# Fitting a minibinder to Echinicola cytochrome c

The binder covered a patch of Echinicola cytochrome c where acidic side chains flanked an exposed phenylalanine, with threonines and nonpolar residues on the neighbouring helix and loops. The first and third helices of the 89-residue minibinder lay across it. All structures and outcomes here were computed, and none was confirmed by experiment.

Target sequence: MIKAALTTVLVFTYLGWGAISLPPQDDLKASIKRGEEVYKDFCITCHMPDGKGVEGTFPPLAGADFLLEKRKESIHAIKYGLSGKISVNGQTYNNTMTNLRLYDDEVADVMNYILNTWGNKSTKKVTEKEVKNIEEGKPTAK

Starting binder sequence: DDDDHRLRRLLRRLRVLYDVAQMMNLDGNQQMREALRLMERIMQRGHHDAAEFALEQFQQVLIAIQSGDSDDDDDDIEDFLEILRELDR

Backbone model:
Amino acid sequence: MIKAALTTVLVFTYLGWGAISLPPQDDLKASIKRGEEVYKDFCITCHMPDGKGVEGTFPPLAGADFLLEKRKESIHAIKYGLSGKISVNGQTYNNTMTNLRLYDDEVADVMNYILNTWGNKSTKKVTEKEVKNIEEGKPTAK
Amino acid sequence: DDDDHRLRRLLRRLRVLYDVAQMMNLDGNQQMREALRLMERIMQRGHHDAAEFALEQFQQVLIAIQSGDSDDDDDDIEDFLEILRELDR
Repeated sequence: MIKAALTTVLVFTYLGWGAISLPPQDDLKASIKRGEEVYKDFCITCHMPDGKGVEGTFPPLAGADFLLEKRKESIHAIKYGLSGKISVNGQTYNNTMTNLRLYDDEVADVMNYILNTWGNKSTKKVTEKEVKNIEEGKPTAK
Repeated sequence: DDDDHRLRRLLRRLRVLYDVAQMMNLDGNQQMREALRLMERIMQRGHHDAAEFALEQFQQVLIAIQSGDSDDDDDDIEDFLEILRELDR
């Protein structure tokens, strides 16, 4: 994965003299691989290796309706932490997920891993830009 | 640089494991407190491979306790502590 990303950078510089182009776009598979390491480093002790969490304490990620249906809220939870009552697959959880102090690229990568592991499937890549655009505050006044 | 970045990541991982241990009420456990002191010394020595191995062992003990597969949490914590003592030598 890392070697493939480096090779891709070299190929992109080879493609054109007249195009000082945007940095190479990272692909979903590379993001998932990096996200696996982020999950192992920061998430696994609560959500467990199988993504099933701890019943009544830490919600599942595997097959989780919250994750799969509430993309922005899931990104926000990883980026800023989460407290208060939520429902996941019909079960109520009222614990605290601390702010893990992840960088925006780490949040994007771990989201792509979570969304594509344990039978979860999502082809819409989470990008660092999408994560950057998720703000901490409450929804703005209308 | 790479070494500074790796150390900062190791410290961020350790912070999460401290928070998890506190949520599990292990912060009052004497063996766990001694293990955390040893973790800090291992980190300060700058031997990143040893620090990473220690963090992996910390994760494994917390996972074992959380999953309920452990027969005796105190025995698992003592095994973790002994690993840290060996790394600290």

Every replacement was made in the binder, and each trial was built on and compared with the best design so far.

## Trial 1

Replacing R with E at position 13 and Q with L at position 59 was predicted to be severely damaging. No reliable complex emerged. Binder R13 had formed a salt bridge with target D41, which glutamate would probably repel, and leucine could not repeat Q59's hydrogen bond to the target's K40 backbone.

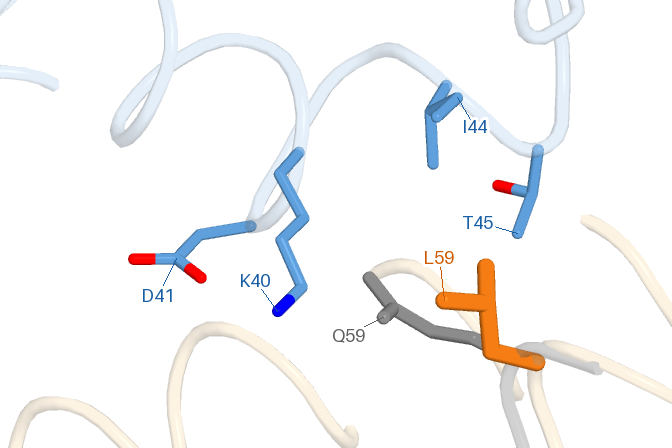
Q to L at position 59 near target K40, D41, I44 and T45, with the old side chain gray, the new one orange and target residues blue. These views use one predicted model apiece and draw its polar contacts as dashes; the discussion ignores those that don't recur across predictions.

## Trial 2

With V to H at position 16, M to Q at 23 and Q to L at 66, predicted affinity rose, and all three were kept. Histidine retained valine's contacts with target F42 and L100 and added a hydrogen bond to the F42 backbone. Binder Q23 left target F58 to hydrogen-bond with N95 and the T96 backbone, while binder L66 took over F58. Polar and nonpolar groups seemed better matched, though no single replacement could be credited.

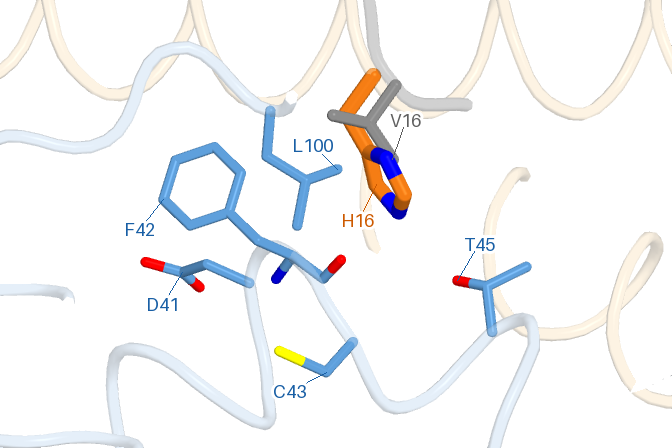
V to H at position 16, with target F42, T45 and L100.

## Trial 3

R to M at positions 9 and 13, with D to T at 19, made predicted binding far weaker. Both methionines still touched target D41, and T19 rested against target T98, but the salt bridges to target D41 and E106 vanished. Long, uncharged side chains apparently did not suffice here.

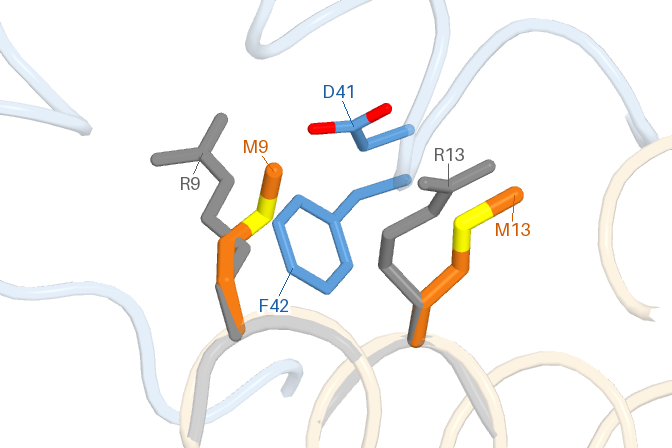
R to M at positions 9 and 13 by target D41 and F42, with the old binder laid onto the new pose.

## Trial 4

After R to K at position 9, R to Y at 13, D to S at 19 and I to W at 63, the design was much less likely to bind, by the model. Its placement was too uncertain to show contacts. Lysine preserved the charge at 9, but tyrosine could not form a salt bridge with target D41.

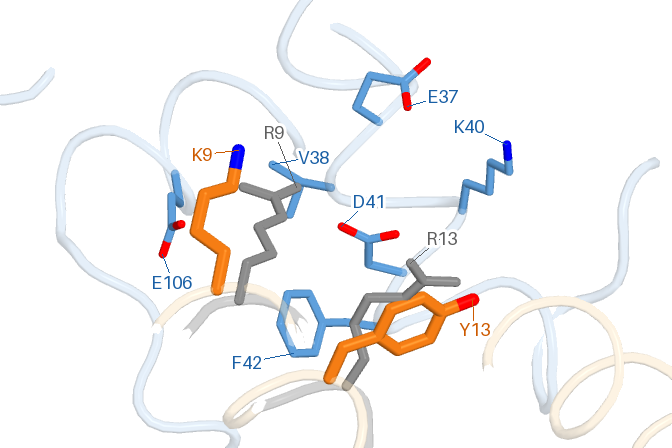
R to K at position 9 and R to Y at 13, near target D41, F42 and E106.

## Trial 5

Predicted affinity fell sharply with H to S at position 16 and I to W at 63. Serine lost the backbone hydrogen bond and only grazed target F42 and L100, probably being too short. Tryptophan lay against target M48 and P49 instead of T45, and binder L62 also lost T45.

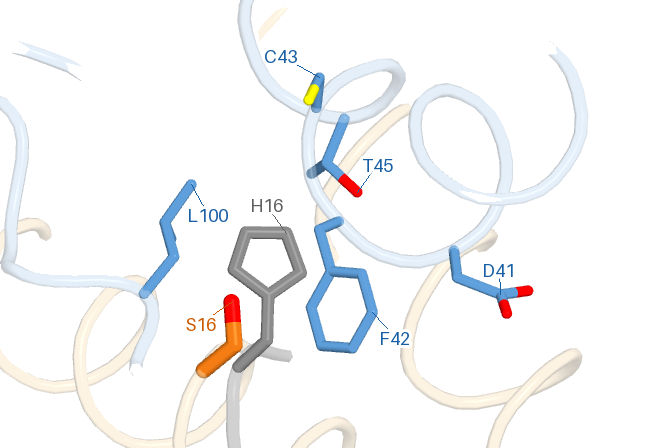
H to S at position 16, with target F42 and L100.

## Trial 6

H to I at position 16 and Q to E at 60 gave weaker predicted binding. Isoleucine still met target F42 and L100 but could not hydrogen-bond, and binder V20 lost target C46. Position 60 made no lasting contact either way, so losing histidine was the likelier cause.

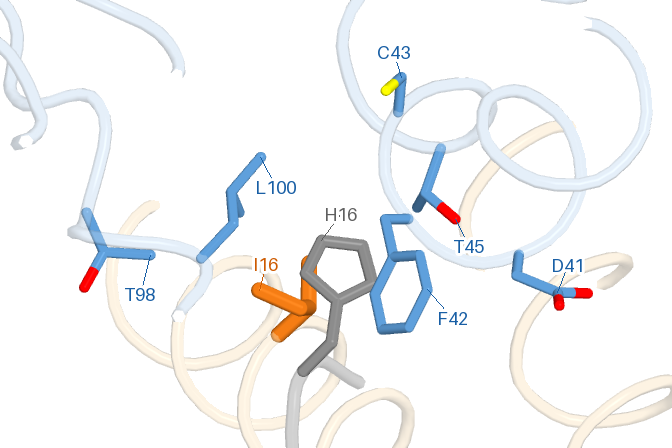
H to I at position 16, beside target F42, T98 and L100.

## Trial 7

D to S at position 1 and R to D at 8 were predicted to be advantageous and were carried forward. Position 1 stayed off the target, whereas the previously unengaged position 8 now hydrogen-bonded to target Y103. Binder R12 gained a hydrogen bond to the target's R101 backbone. These additions plausibly outweighed the lost bond between binder Q23 and target N95.

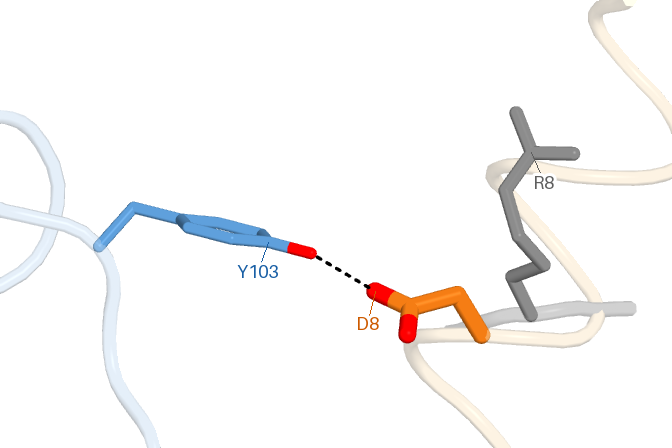
R to D at position 8, with target Y103.

## Trial 8

R to N at position 12, R to E at 13 and L to I at 17 brought a steep fall in predicted affinity. The binder shifted. Its R12 had touched target F42, R101 and Y103 and formed a salt bridge with E106, but asparagine held none of these. Binder E13 moved from target D41 to T98 and L100, consistent with charge repulsion, while I17 met target T45 and C46.

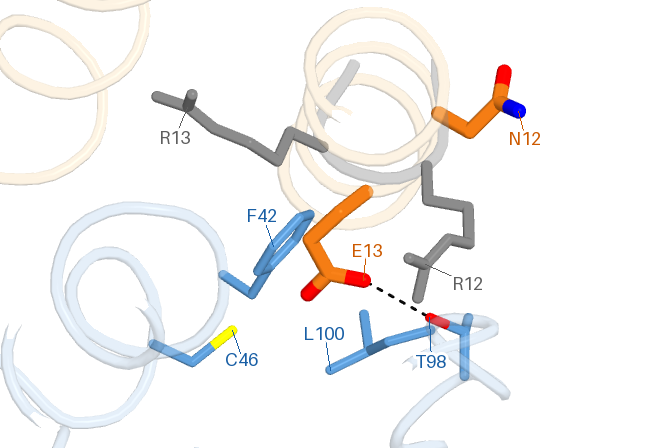
R to N at position 12 and R to E at 13 near target F42, T98 and L100, with the old binder laid onto the new pose.

## Trial 9

Predicted binding was much weaker with R to Y at position 12, R to I at 13 and S to E at 67. No dependable arrangement was found. Tyrosine and isoleucine offered nonpolar surface, but no charge to complement target E106 and D41.

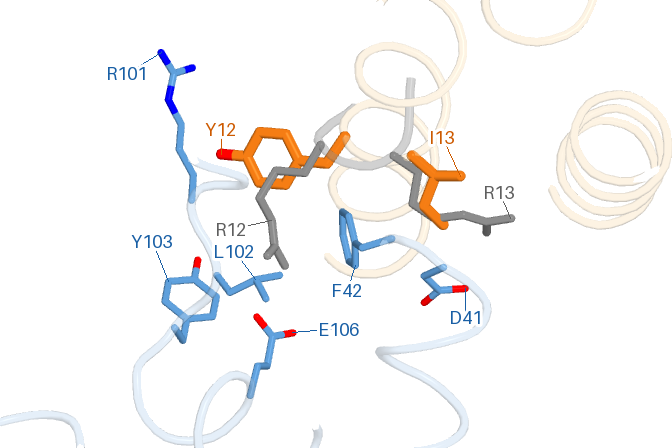
R to Y at position 12 and R to I at 13, near target D41, F42 and E106.

## Trial 10

R to E at position 12, R to K at 13 and Q to N at both 23 and 59 were predicted to be highly damaging. The binder could not be placed reliably. Glutamate near target E106 was a plausible cause, leaving open whether lysine alone could serve at 13.

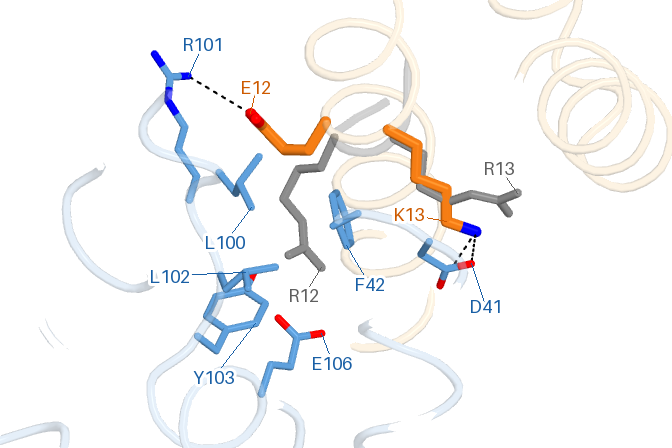
R to E at position 12 and R to K at 13, near target D41, Y103 and E106.

## Trial 11

R to Y at position 13 with D to P at 19 left the design far less likely to bind, by the model. The complex was again uncertain. The charge that had paired with target D41 was gone, and proline may also have distorted the binder's first helix.

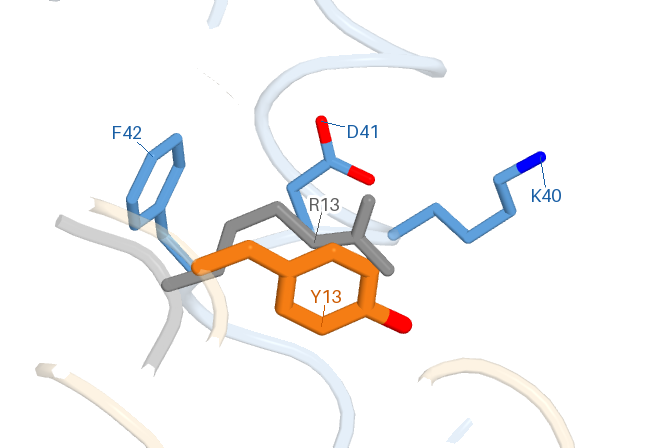
R to Y at position 13, near target K40, D41 and F42.

## Trial 12

With R to K at position 15, L to V at 17, I to V at 63 and L to M at 66, predicted affinity fell greatly. Binder K15 stayed against target R101, and M66 touched target M48 and F58. However, the shorter valines lost target T45 at position 17 and I44 at 63, and binder Q59 lost its bond to T45. Individually conservative replacements seemed together to loosen the fit.

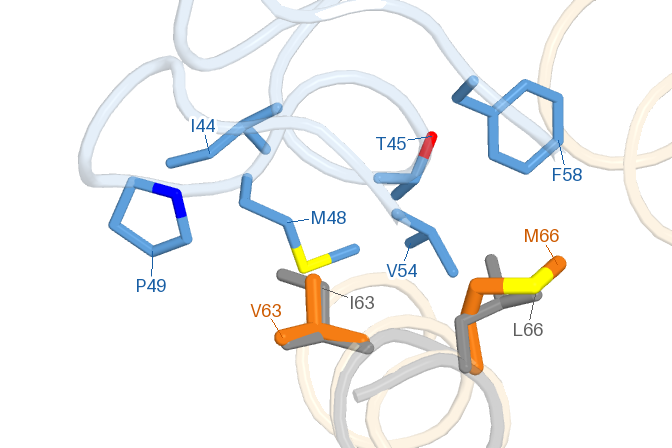
I to V at position 63 and L to M at 66, with target T45, M48 and F58.

## Trial 13

D to P at positions 2 and 73, Q to S at 59 and S to R at 67 made predicted binding stronger, and all were retained. Neither proline engaged the target. Binder S59 gave up target K40 and I44 but still hydrogen-bonded to T45. Binder R67 lay along target M48 and formed a salt bridge with D50, a plausible but unisolated source of the gain.

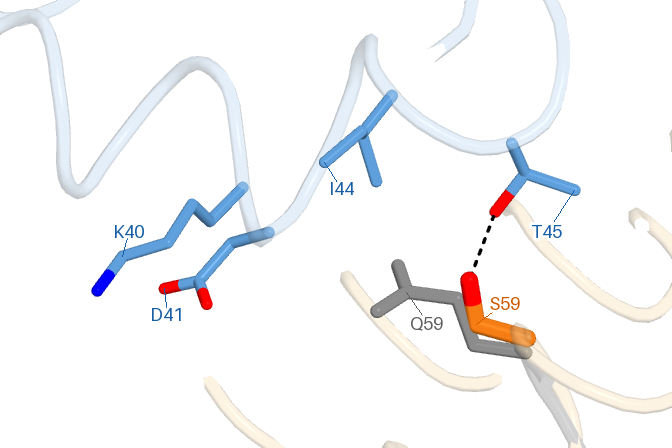
Q to S at position 59, with target K40, I44 and T45.

## Trial 14

Predicted affinity fell with H to V at position 16 and L to N at 66. Like isoleucine earlier, valine touched target F42 and L100 without the hydrogen bond. Asparagine bonded to the target's T45 backbone but lost M48. Binder D19 gained a salt bridge with target R101, while R67 lost its own with target D50.

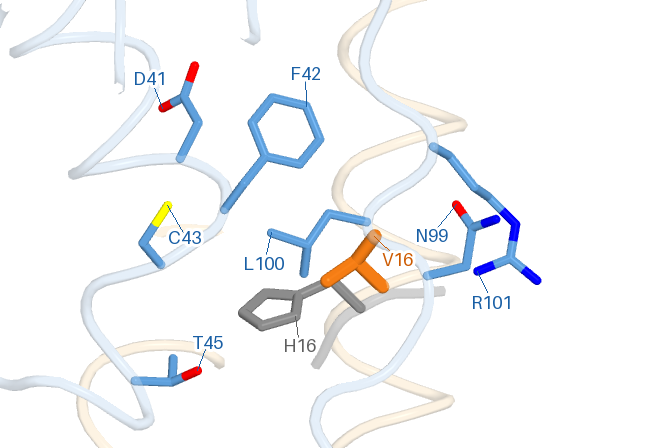
H to V at position 16, with target F42, L100 and R101.

## Trial 15

D to N at position 19 and G to Q at 28 were predicted to be tolerated, with little change, and were not kept. Position 28 remained off the interface. Asparagine lost aspartate's hydrogen bond to target T98, suggesting that this bond contributed little.

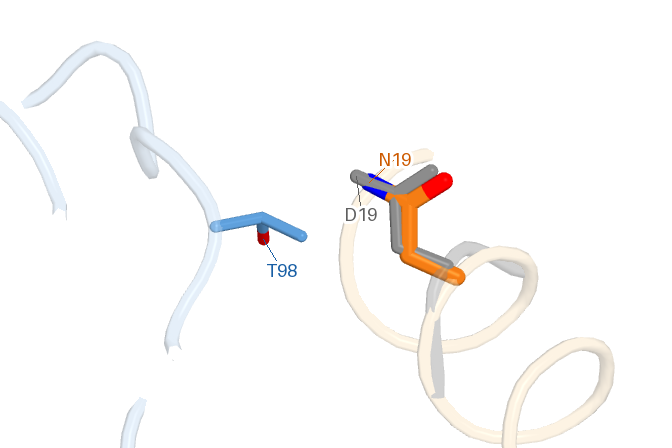
D to N at position 19, with target T98.

## Trial 16

R to H at position 13, L to T at 62 and L to M at 66 weakened predicted binding greatly. Histidine bonded to the target's D41 backbone but made no salt bridge. Binder T62 still touched target T45, although L17 and S59 lost it, and M66 kept target F58 but not M48. The missing charge fitted the earlier pattern at 13.

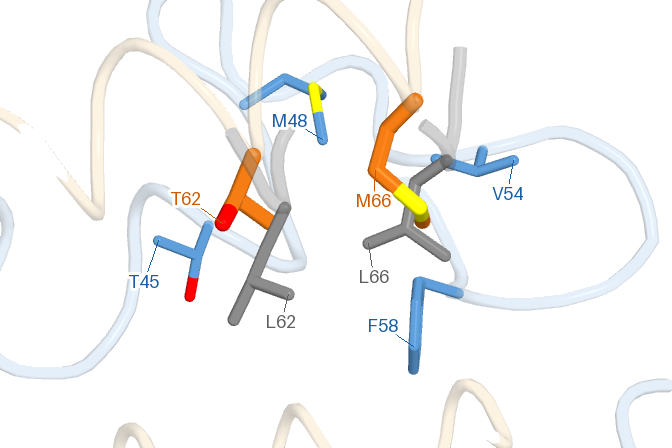
L to T at position 62 and L to M at 66, with target T45, M48 and F58.

## What the target favored

The best design came from trial 13 and incorporated the replacements of trials 2 and 7. Its modelled interface was confident, and its predicted binding was far stronger than at the start.

Final binder sequence: SPDDHRLDRLLRRLRHLYDVAQQMNLDGNQQMREALRLMERIMQRGHHDAAEFALEQFSQVLIAILRGDSDDPDDDIEDFLEILRELDR

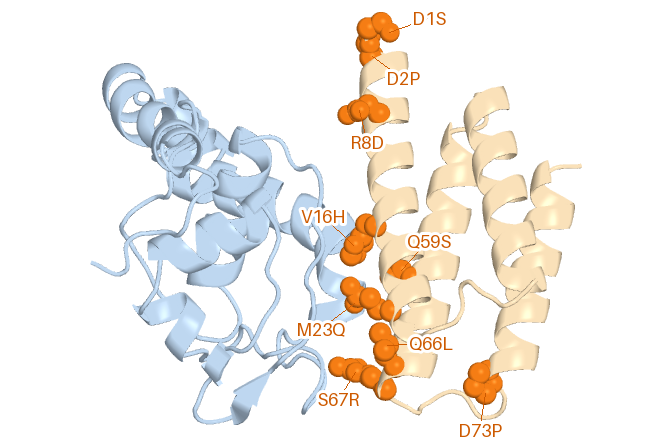
The final complex, with the target pale blue, the binder pale orange and side chains that differ from the start as orange spheres.

The predictions favored arginines at binder positions 9, 12 and 13, covering target F42 while pairing with D41 and E106. Every trial that replaced any of them fared far worse, though always with several replacements at once. At 16 they favored histidine, which combined nonpolar contact with a backbone hydrogen bond, over valine, isoleucine or serine.

The best design also placed leucines at 17, 62 and 66 and isoleucine at 63 over target I44, T45, M48 and F58. Around this core, binder D8, Q23 and S59 hydrogen-bonded to target Y103, T96 and T45 respectively, and R67 paired with target D50. Binder position 19 tolerated asparagine. The predictions argued against acidic or uncharged side chains in the arginine cluster and, less directly, against shortening the nonpolar side chains or putting tryptophan at 63.